User: The target is an isochorismatase-like domain-containing protein.

Target sequence: MEHRALIIVDMLNDFITPGGALYFESGRHIIPFVKSELEKARVQKDLIVFLCDNHKKNDLEFRRFPEHCVTGTWGANIVGELWPDTQAWRSGGSFEYIINKQRYSGFFNTSLHILMKHLSVPGGATEVEVVGVCTSICVMDTVGGLANRDYGIVVPRLGVADFDNHAHEFSLKRMEKLYGAKIV

Starting minibinder: QEETEEEEEKRQRNQDIINEFEQKFLKELAEKEGEDENVENAAEFLDEETAKEYIEELKKLLKKLD

This is the structural model for those sequences.
């Protein structure tokens, strides 16, 4: 039996709620599917990690990408449909954890590897499902990081979205062929 | 589910505390291992005993913030 983790990438108001700084409609459309996967992960008691873009106002990334998900703003909050239950583990439920990140990959300057490798017993999570936005950006980079660490990777087509359809389809193809991700 | 303004402020303050704890640990780990600020590399090779201590301290912190 493999220990599973669900990684939910950047399901934040600035990307997927109308009025968000970088709002795109196809991102909002995946919310029901992601919610269903979150509920399944809770029943299975999978590790659940919310990767959340979170930038200081002067972040150097903004030299090449529009300002978004600024610390303390509504735009940086997880959408209400997907709010974590950060205390569920205390009563036998899933460990649900928020990682704030300042770059595309969920591994950059974060505890993600520590949580994935050492939280579960024994040997940590070995199979990871990745959902969220954007397919060609934070999802792609995080899947690459998972592949470099030899995790089994599942990416549901219905659970990822991008504002650029060509980038979306290309990235799914590369995740499958290059990183060995199972696209379902 | 909608939060009151006060509930959101508490949730944000708690998350800031958790983030600061996490980042302090990662920075200290990187410095101890001679990686300077290469947090990702230090985390990659973290020994199991230190990792368990981190996880236990994280859980204690999460309990306090509830």
């Amino acid at each position: 039996m493999e220990h599973r983790a669900l990684i939910i990438v950047d399901m934040l108001n600035d990307f997927i709620t109308p009025g968000g700084a970088l709002y795109f409609e196809s991102g909002r459309h995946i919310i029901p599917f992601v919610k269903s996967e979150l509920e399944k992960a809770r029943v299975q008691k999978d590790l659940i990690v919310f990767l959340c873009d979170n930038h200081k106002k002067n972040d150097l990334e903004f030299r090449r990408f529009p300002e978004h998900c600024v610390t303390g703003t509504w735009g940086a909050n997880i959408v209400g449909e997907l709010w974590p239950d950060t205390q569920a583990w205390r009563s036998g439920g899933s460990f649900e954890y928020i990682i704030n990140k300042q770059r595309y990959s969920g591994f950059f300057n974060t505890s993600l590897h520590i949580l994935m490798k050492h939280l579960s017993v024994p040997g940590g999570a070995t199979e990871v499902e990745v959902v969220g936005v954007c397919t060609s950006i934070c999802v792609m980079d995080t899947v690459g990081g998972l592949a470099n660490r030899d995790y089994g990777i599942v990416v549901p087509r219905l659970g990822v979205a991008d504002f650029d359809n060509h980038a979306h389809e290309f990235s799914l193809k590369r995740m499958e062929k290059l990183y060995g991700a199972k696209i379902v | 589910q909608e939060e009151t303004e006060e509930e959101e402020e508490k949730r944000q303050r708690n998350q800031d505390i958790i983030n600061e704890f996490e980042q302090k640990f990662l920075k200290e780990l990187a410095e101890k291992e001679g990686e300077d600020e290469n947090v990702e590399n230090a985390a990659e090779f973290l020994d199991e005993e230190t990792a368990k201590e981190y996880i236990e301290e994280l859980k204690k912190l999460l309990k306090k913030l509830d």

Expert: All structures and binding effects discussed here are computed predictions rather than measurements.

User: What does A51M do in the binder's third helix?

Expert: A51 rests against target H118. The replacement is a predicted loss, so the starting design remains the running best. Methionine reaches target I114 as well as H118, and binder E48 gains a hydrogen bond to H118, but binder L26 loses target S111. The extra bulk may disturb the fit nearby.

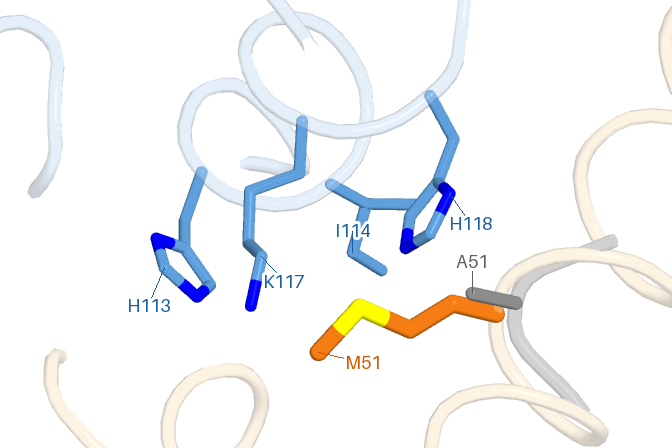
A51M beside target I114 and H118, with the old side chain gray, the new one orange and target residues blue. These views use one predicted model apiece and draw its polar contacts as dashes; the discussion ignores those that don't recur across predictions.

User: What about K59A, in the same helix?

Expert: K59 lies against target W89 and F95. This variant scores far below the running best. Alanine only grazes W89, which suggests that lysine's long hydrocarbon stem is useful for covering these aromatic rings.

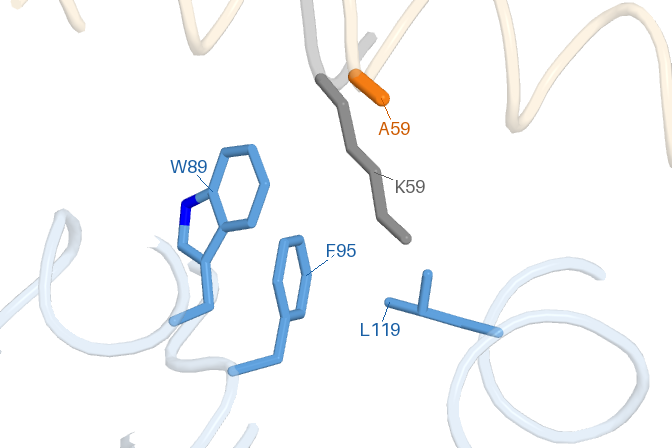
K59A near target W89, F95 and L119.

User: How does L26F fare in the first helix?

Expert: L26 contacts target T110 and S111. The result is a large predicted loss. Phenylalanine finds no lasting contact, while binder N19 loses target N100 and binder E22 loses some contacts with S111. The rigid ring probably fits poorly where leucine sits.

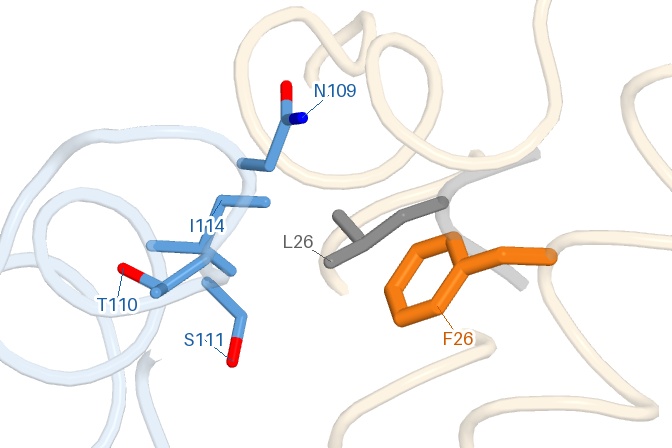
L26F with target N109, T110, S111 and I114.

User: And L62F, in the third helix?

Expert: L62 packs against target W89 and F95, and its backbone hydrogen-bonds to target Q87. Phenylalanine scores below the running best. It keeps the backbone bond and F95 but trades W89 for target Y97, so losing the tryptophan contact may be the cost.

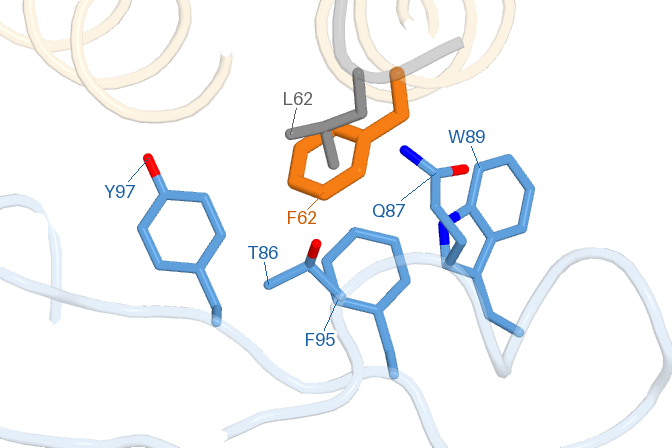
L62F among target Q87, W89, F95 and Y97.

User: What happens with L46I, in the loop between the second and third helices?

Expert: L46 touches target I114. The replacement brings a predicted gain and is carried forward in the new running best. Isoleucine still touches I114, while binder Q1 picks up target W83 and binder I55 picks up target H118. Branching closer to the backbone may settle the loop, although the local contact alone does not explain the gain.

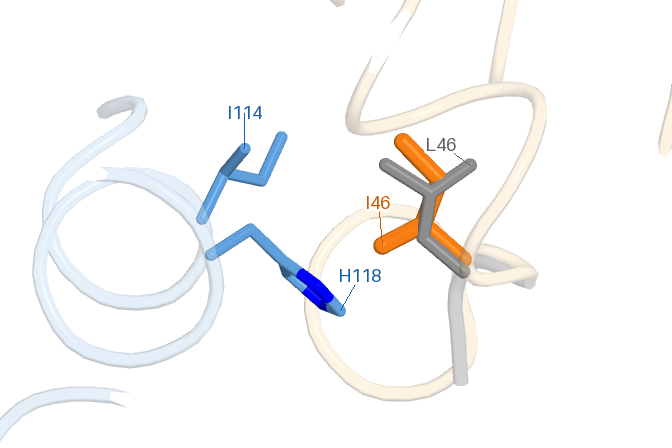
L46I beside target I114 and H118.

User: How about A43V in the second helix together with L58Q in the third?

Expert: A43 sits against target I114, and L58 against target Y97. The pair scores far below the running best, and no reliable bound arrangement emerges. Glutamine may put a polar amide into a hydrophobic contact, or valine may crowd its site, but this variant cannot separate the two.

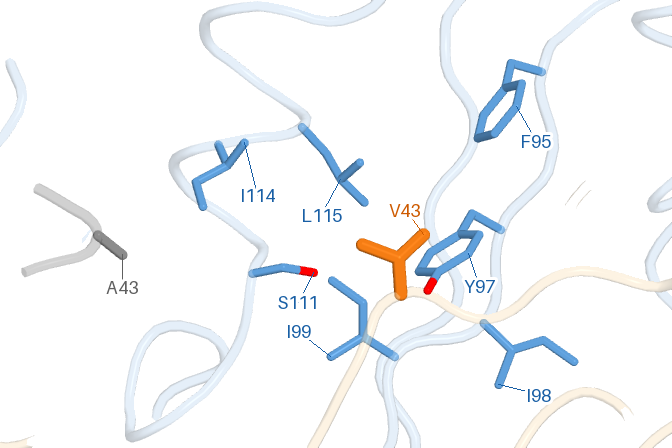
A43V overlaid on the earlier design's pose, with target Y97, S111 and I114.

User: What do Q12S in the first helix and A51T in the third do together?

Expert: In the running best, Q12 only brushes target G72 and N77, and A51 touches target H118. Together the replacements give a predicted loss. Serine has no stable contact, while threonine keeps H118. Backbone hydrogen bonds appear elsewhere, but binder Q1 loses target W83 and binder I55 loses target L119. Either replacement could be responsible.

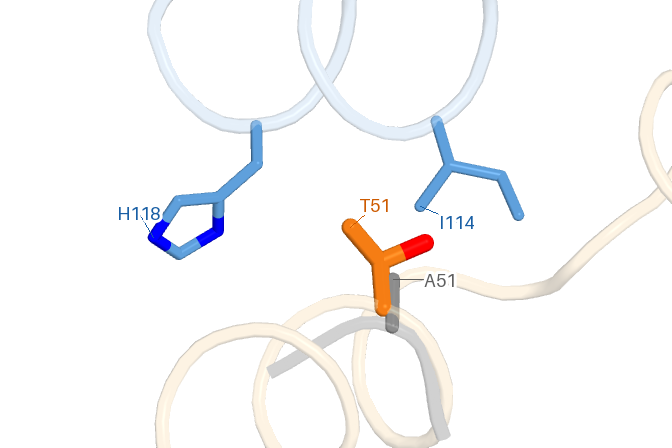
A51T next to target I114 and H118.

User: What about E3L in the N-terminal loop with Q15K in the first helix?

Expert: E3 contacts target W83, and Q15 contacts target I98. This variant scores above the running best and takes its place, so both replacements join L46I. L3 lies against target G80, while K15 covers W83 and hydrogen-bonds to the backbone of target A76. Binder Q1 gains a hydrogen bond to target E81, and binder R11 gains one to the backbone of target V79, though binder E22 loses some contact with target S111. Positive side chains suit exposed backbone carbonyls, so a better fit to this target loop is plausible, but neither replacement can be credited alone.

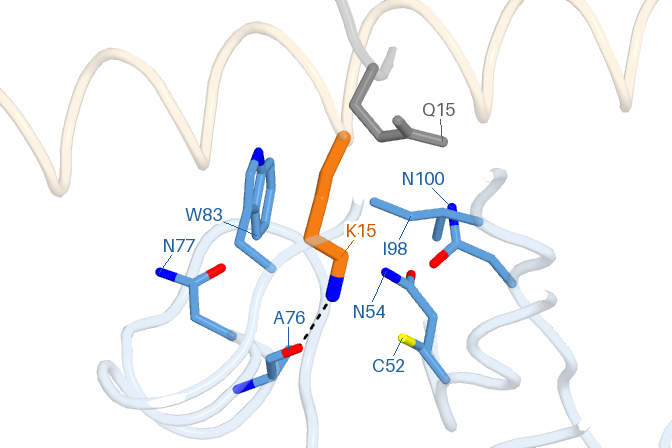
Q15K with target A76, N77, W83 and I98.

User: How does E22Q in the first helix fare when paired with A43V?

Expert: E22 hydrogen-bonds to target Y97 and S111 and leans on the Y97 ring, while A43 touches target I114. The outcome is a predicted loss. Q22 leaves Y97, touching target T110 and bonding to S111 and the backbone of target N100. V43 adds target H113. Meanwhile, binder Q1 and R11 lose hydrogen bonds to the target's V79 to E81 stretch, which may outweigh the additions.

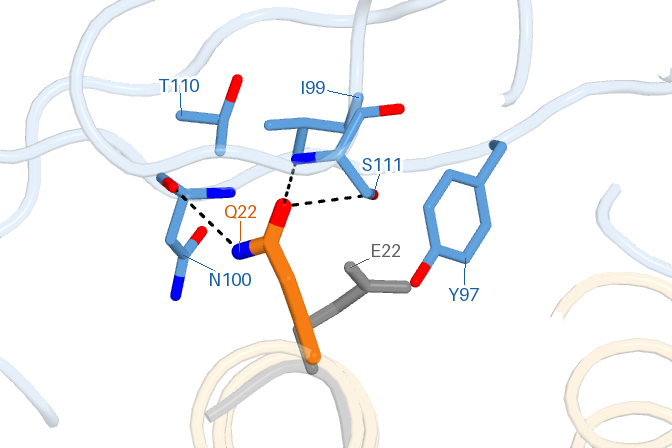
E22Q among target Y97, N100, T110 and S111.

User: What does V39I do in the second helix?

Expert: V39 rests on target N109. Isoleucine scores far below the running best. It reaches target T110 and I114 too, but the binder shifts, and its Q1 and L3 lose target E81 and G80. A little more bulk here may lever the N-terminus away from its contacts.

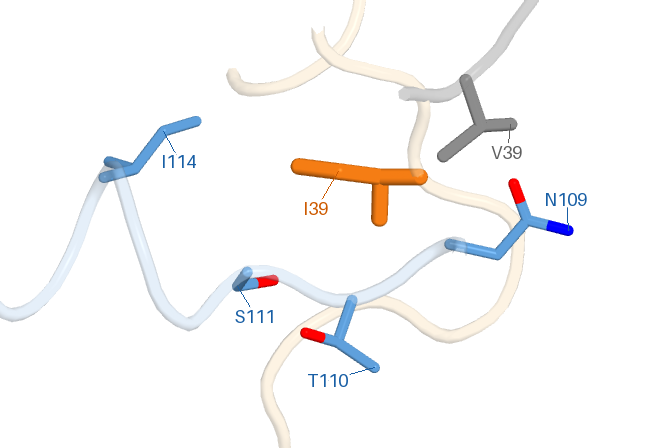
V39I beside target N109, T110 and I114.

User: And L58Q with K59E, side by side in the third helix?

Expert: L58 packs against target F95 and Y97, and K59 against target W89 and F95. The predicted loss is large. Q58 retains only Y97, while E59 keeps F95 and hydrogen-bonds to Y97 but gives up W89. Contacts near the binder's N-terminus also rearrange. Poorer hydrophobic cover of the aromatic patch is a likely cause, consistent with K59A, though each replacement's share is unknown.

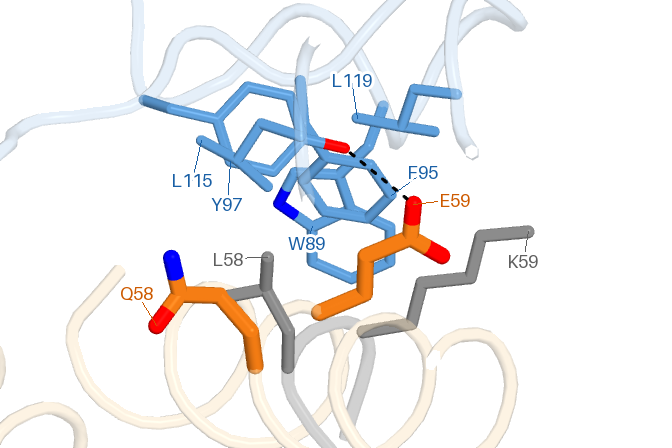
L58Q and K59E with target W89, F95 and Y97.

User: What happens with N14I, in the first helix?

Expert: N14 makes only glancing contact with target W83. The variant falls far below the running best and cannot be placed on the target with confidence. So slight a contact does not explain a predicted loss of this size.

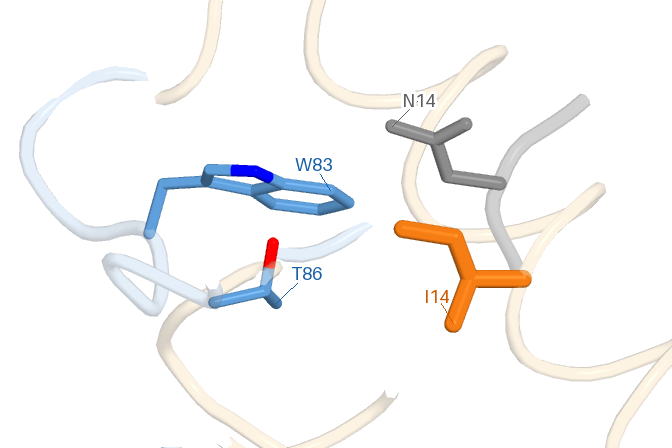
N14I overlaid on the earlier design's pose, near target W83 and T86.

User: What about E22Q by itself?

Expert: E22 links target Y97 and S111 through hydrogen bonds. Replacing it alone gives a large predicted loss. Glutamine keeps S111 and bonds to the backbone of target N100, but Y97 is lost, the binder shifts, and binder Q1, L3 and R11 lose contacts. The carboxylate may hold an alignment that the amide does not. Since the earlier pairing with A43V loses less, valine may partly compensate in that setting.

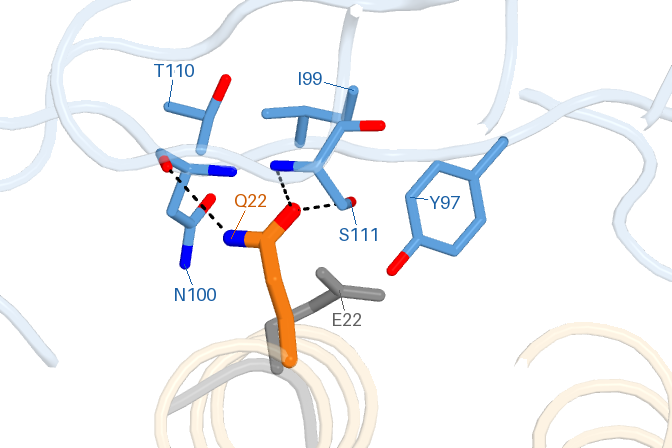
E22Q with target Y97, I99, N100 and S111.

User: How do N14I and K59E behave together?

Expert: N14 skims target W83, and K59 lies along target W89 and F95. The combination scores far below the running best. The binder adopts a different pose, in which neither new residue holds a target contact. N14I is already costly alone, so this says little about K59E itself.

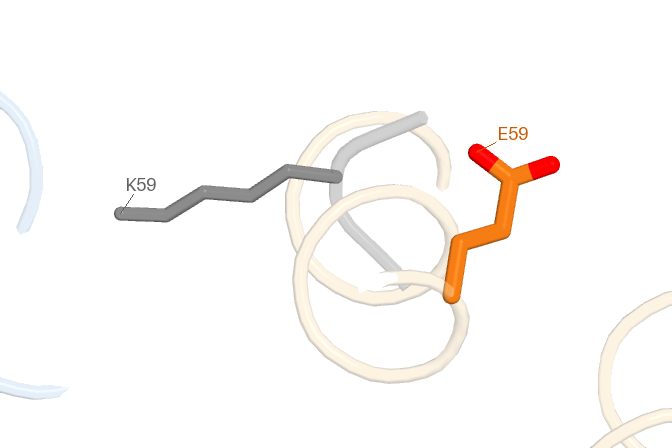
K59E, with the earlier binder overlaid on the variant's pose.

User: What does T50S do in the third helix?

Expert: T50 has no persistent contact with the target. Serine brings a large predicted loss, with no dependable binding pose. Interface contacts do not explain it. Threonine might support the binder's own fold, but that is conjecture.

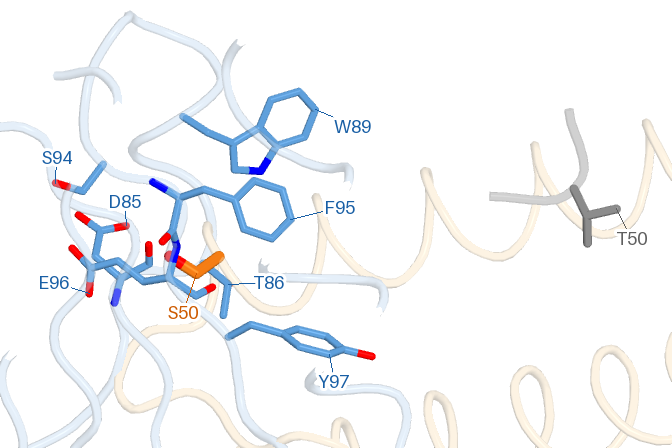
T50S overlaid on the earlier design's pose, with target W89, F95 and Y97.

User: How about R11K with F25L, both in the first helix?

Expert: R11 hydrogen-bonds to the backbone of target I78, V79, G80 and L82 and lies against target W83. F25 touches target I114. This pair scores far below the running best, and its placement on the target is uncertain. Lysine probably cannot reproduce arginine's spread of hydrogen bonds, and leucine offers less surface than phenylalanine, but their effects are not separated.

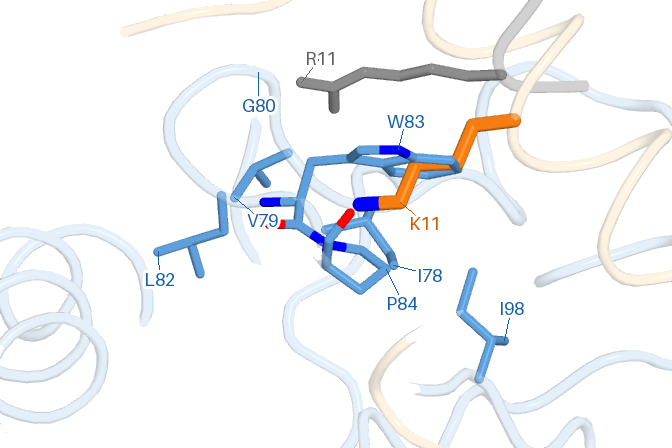
R11K overlaid on the earlier design's pose, beside target I78, V79, G80, L82 and W83.

User: And N14I with L58Q?

Expert: N14 lightly touches target W83, while L58 covers target F95 and Y97. The variant shows a large predicted loss and yields no trustworthy pose. N14I alone does the same, so the contribution of L58Q remains unresolved.

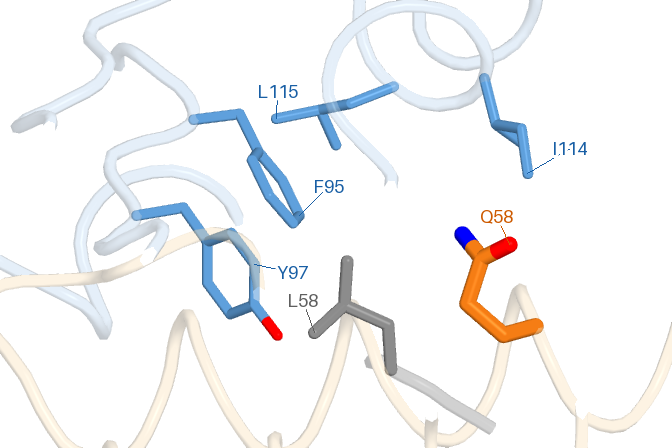
L58Q overlaid on the earlier design's pose, with target F95, Y97, I114 and L115.

User: Which design is best overall?

Expert: The one carrying E3L, Q15K and L46I. It scores far above the starting design, and its interface is predicted with confidence.

Final sequence: QELTEEEEEKRQRNKDIINEFEQKFLKELAEKEGEDENVENAAEFIDEETAKEYIEELKKLLKKLD

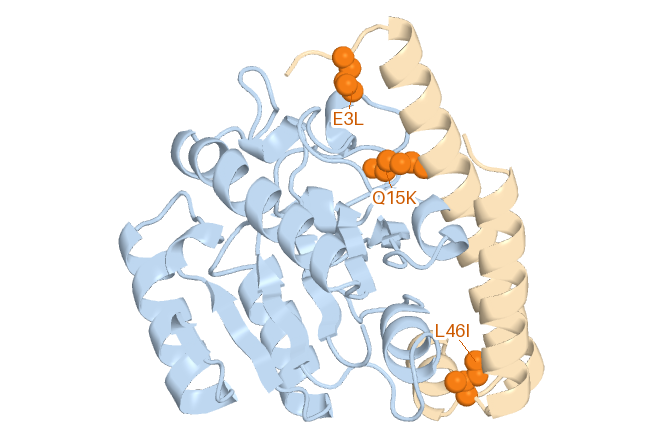
The whole final complex, with the target pale blue, the binder pale orange and side chains that differ from the start as orange spheres.

User: What does this target want from a binder?

Expert: The predictions favor engaging three areas. Along the target's A76 to W83 stretch, they favor long, positive side chains, binder R11 and K15, that donate hydrogen bonds to the backbone while lying against W83. Binder L3 adds contact with target G80, though the evidence for all three positions comes from paired replacements.

On the aromatic patch of target W89, F95 and Y97, they favor aliphatic surface from binder L58, L62 and the stem of K59. Beside it, glutamate at binder position 22 is preferred for bridging target Y97 and S111.

Around target N109 to H118, they favor closely sized hydrophobic residues: binder L26, V39, I46 and a small A51, with F25 and A43 also meeting target I114.

The predictions argue against enlarging binder positions 26, 39, 51 or 62, trimming K59 to alanine, or turning E22 into its amide. L58Q appears only in combinations, all with large predicted losses. Keeping binder N14 and T50 is also favored, although they have little or no target contact. Extra contacts at one position can come with a predicted loss overall, so a replacement is best judged by its effect on the whole interface.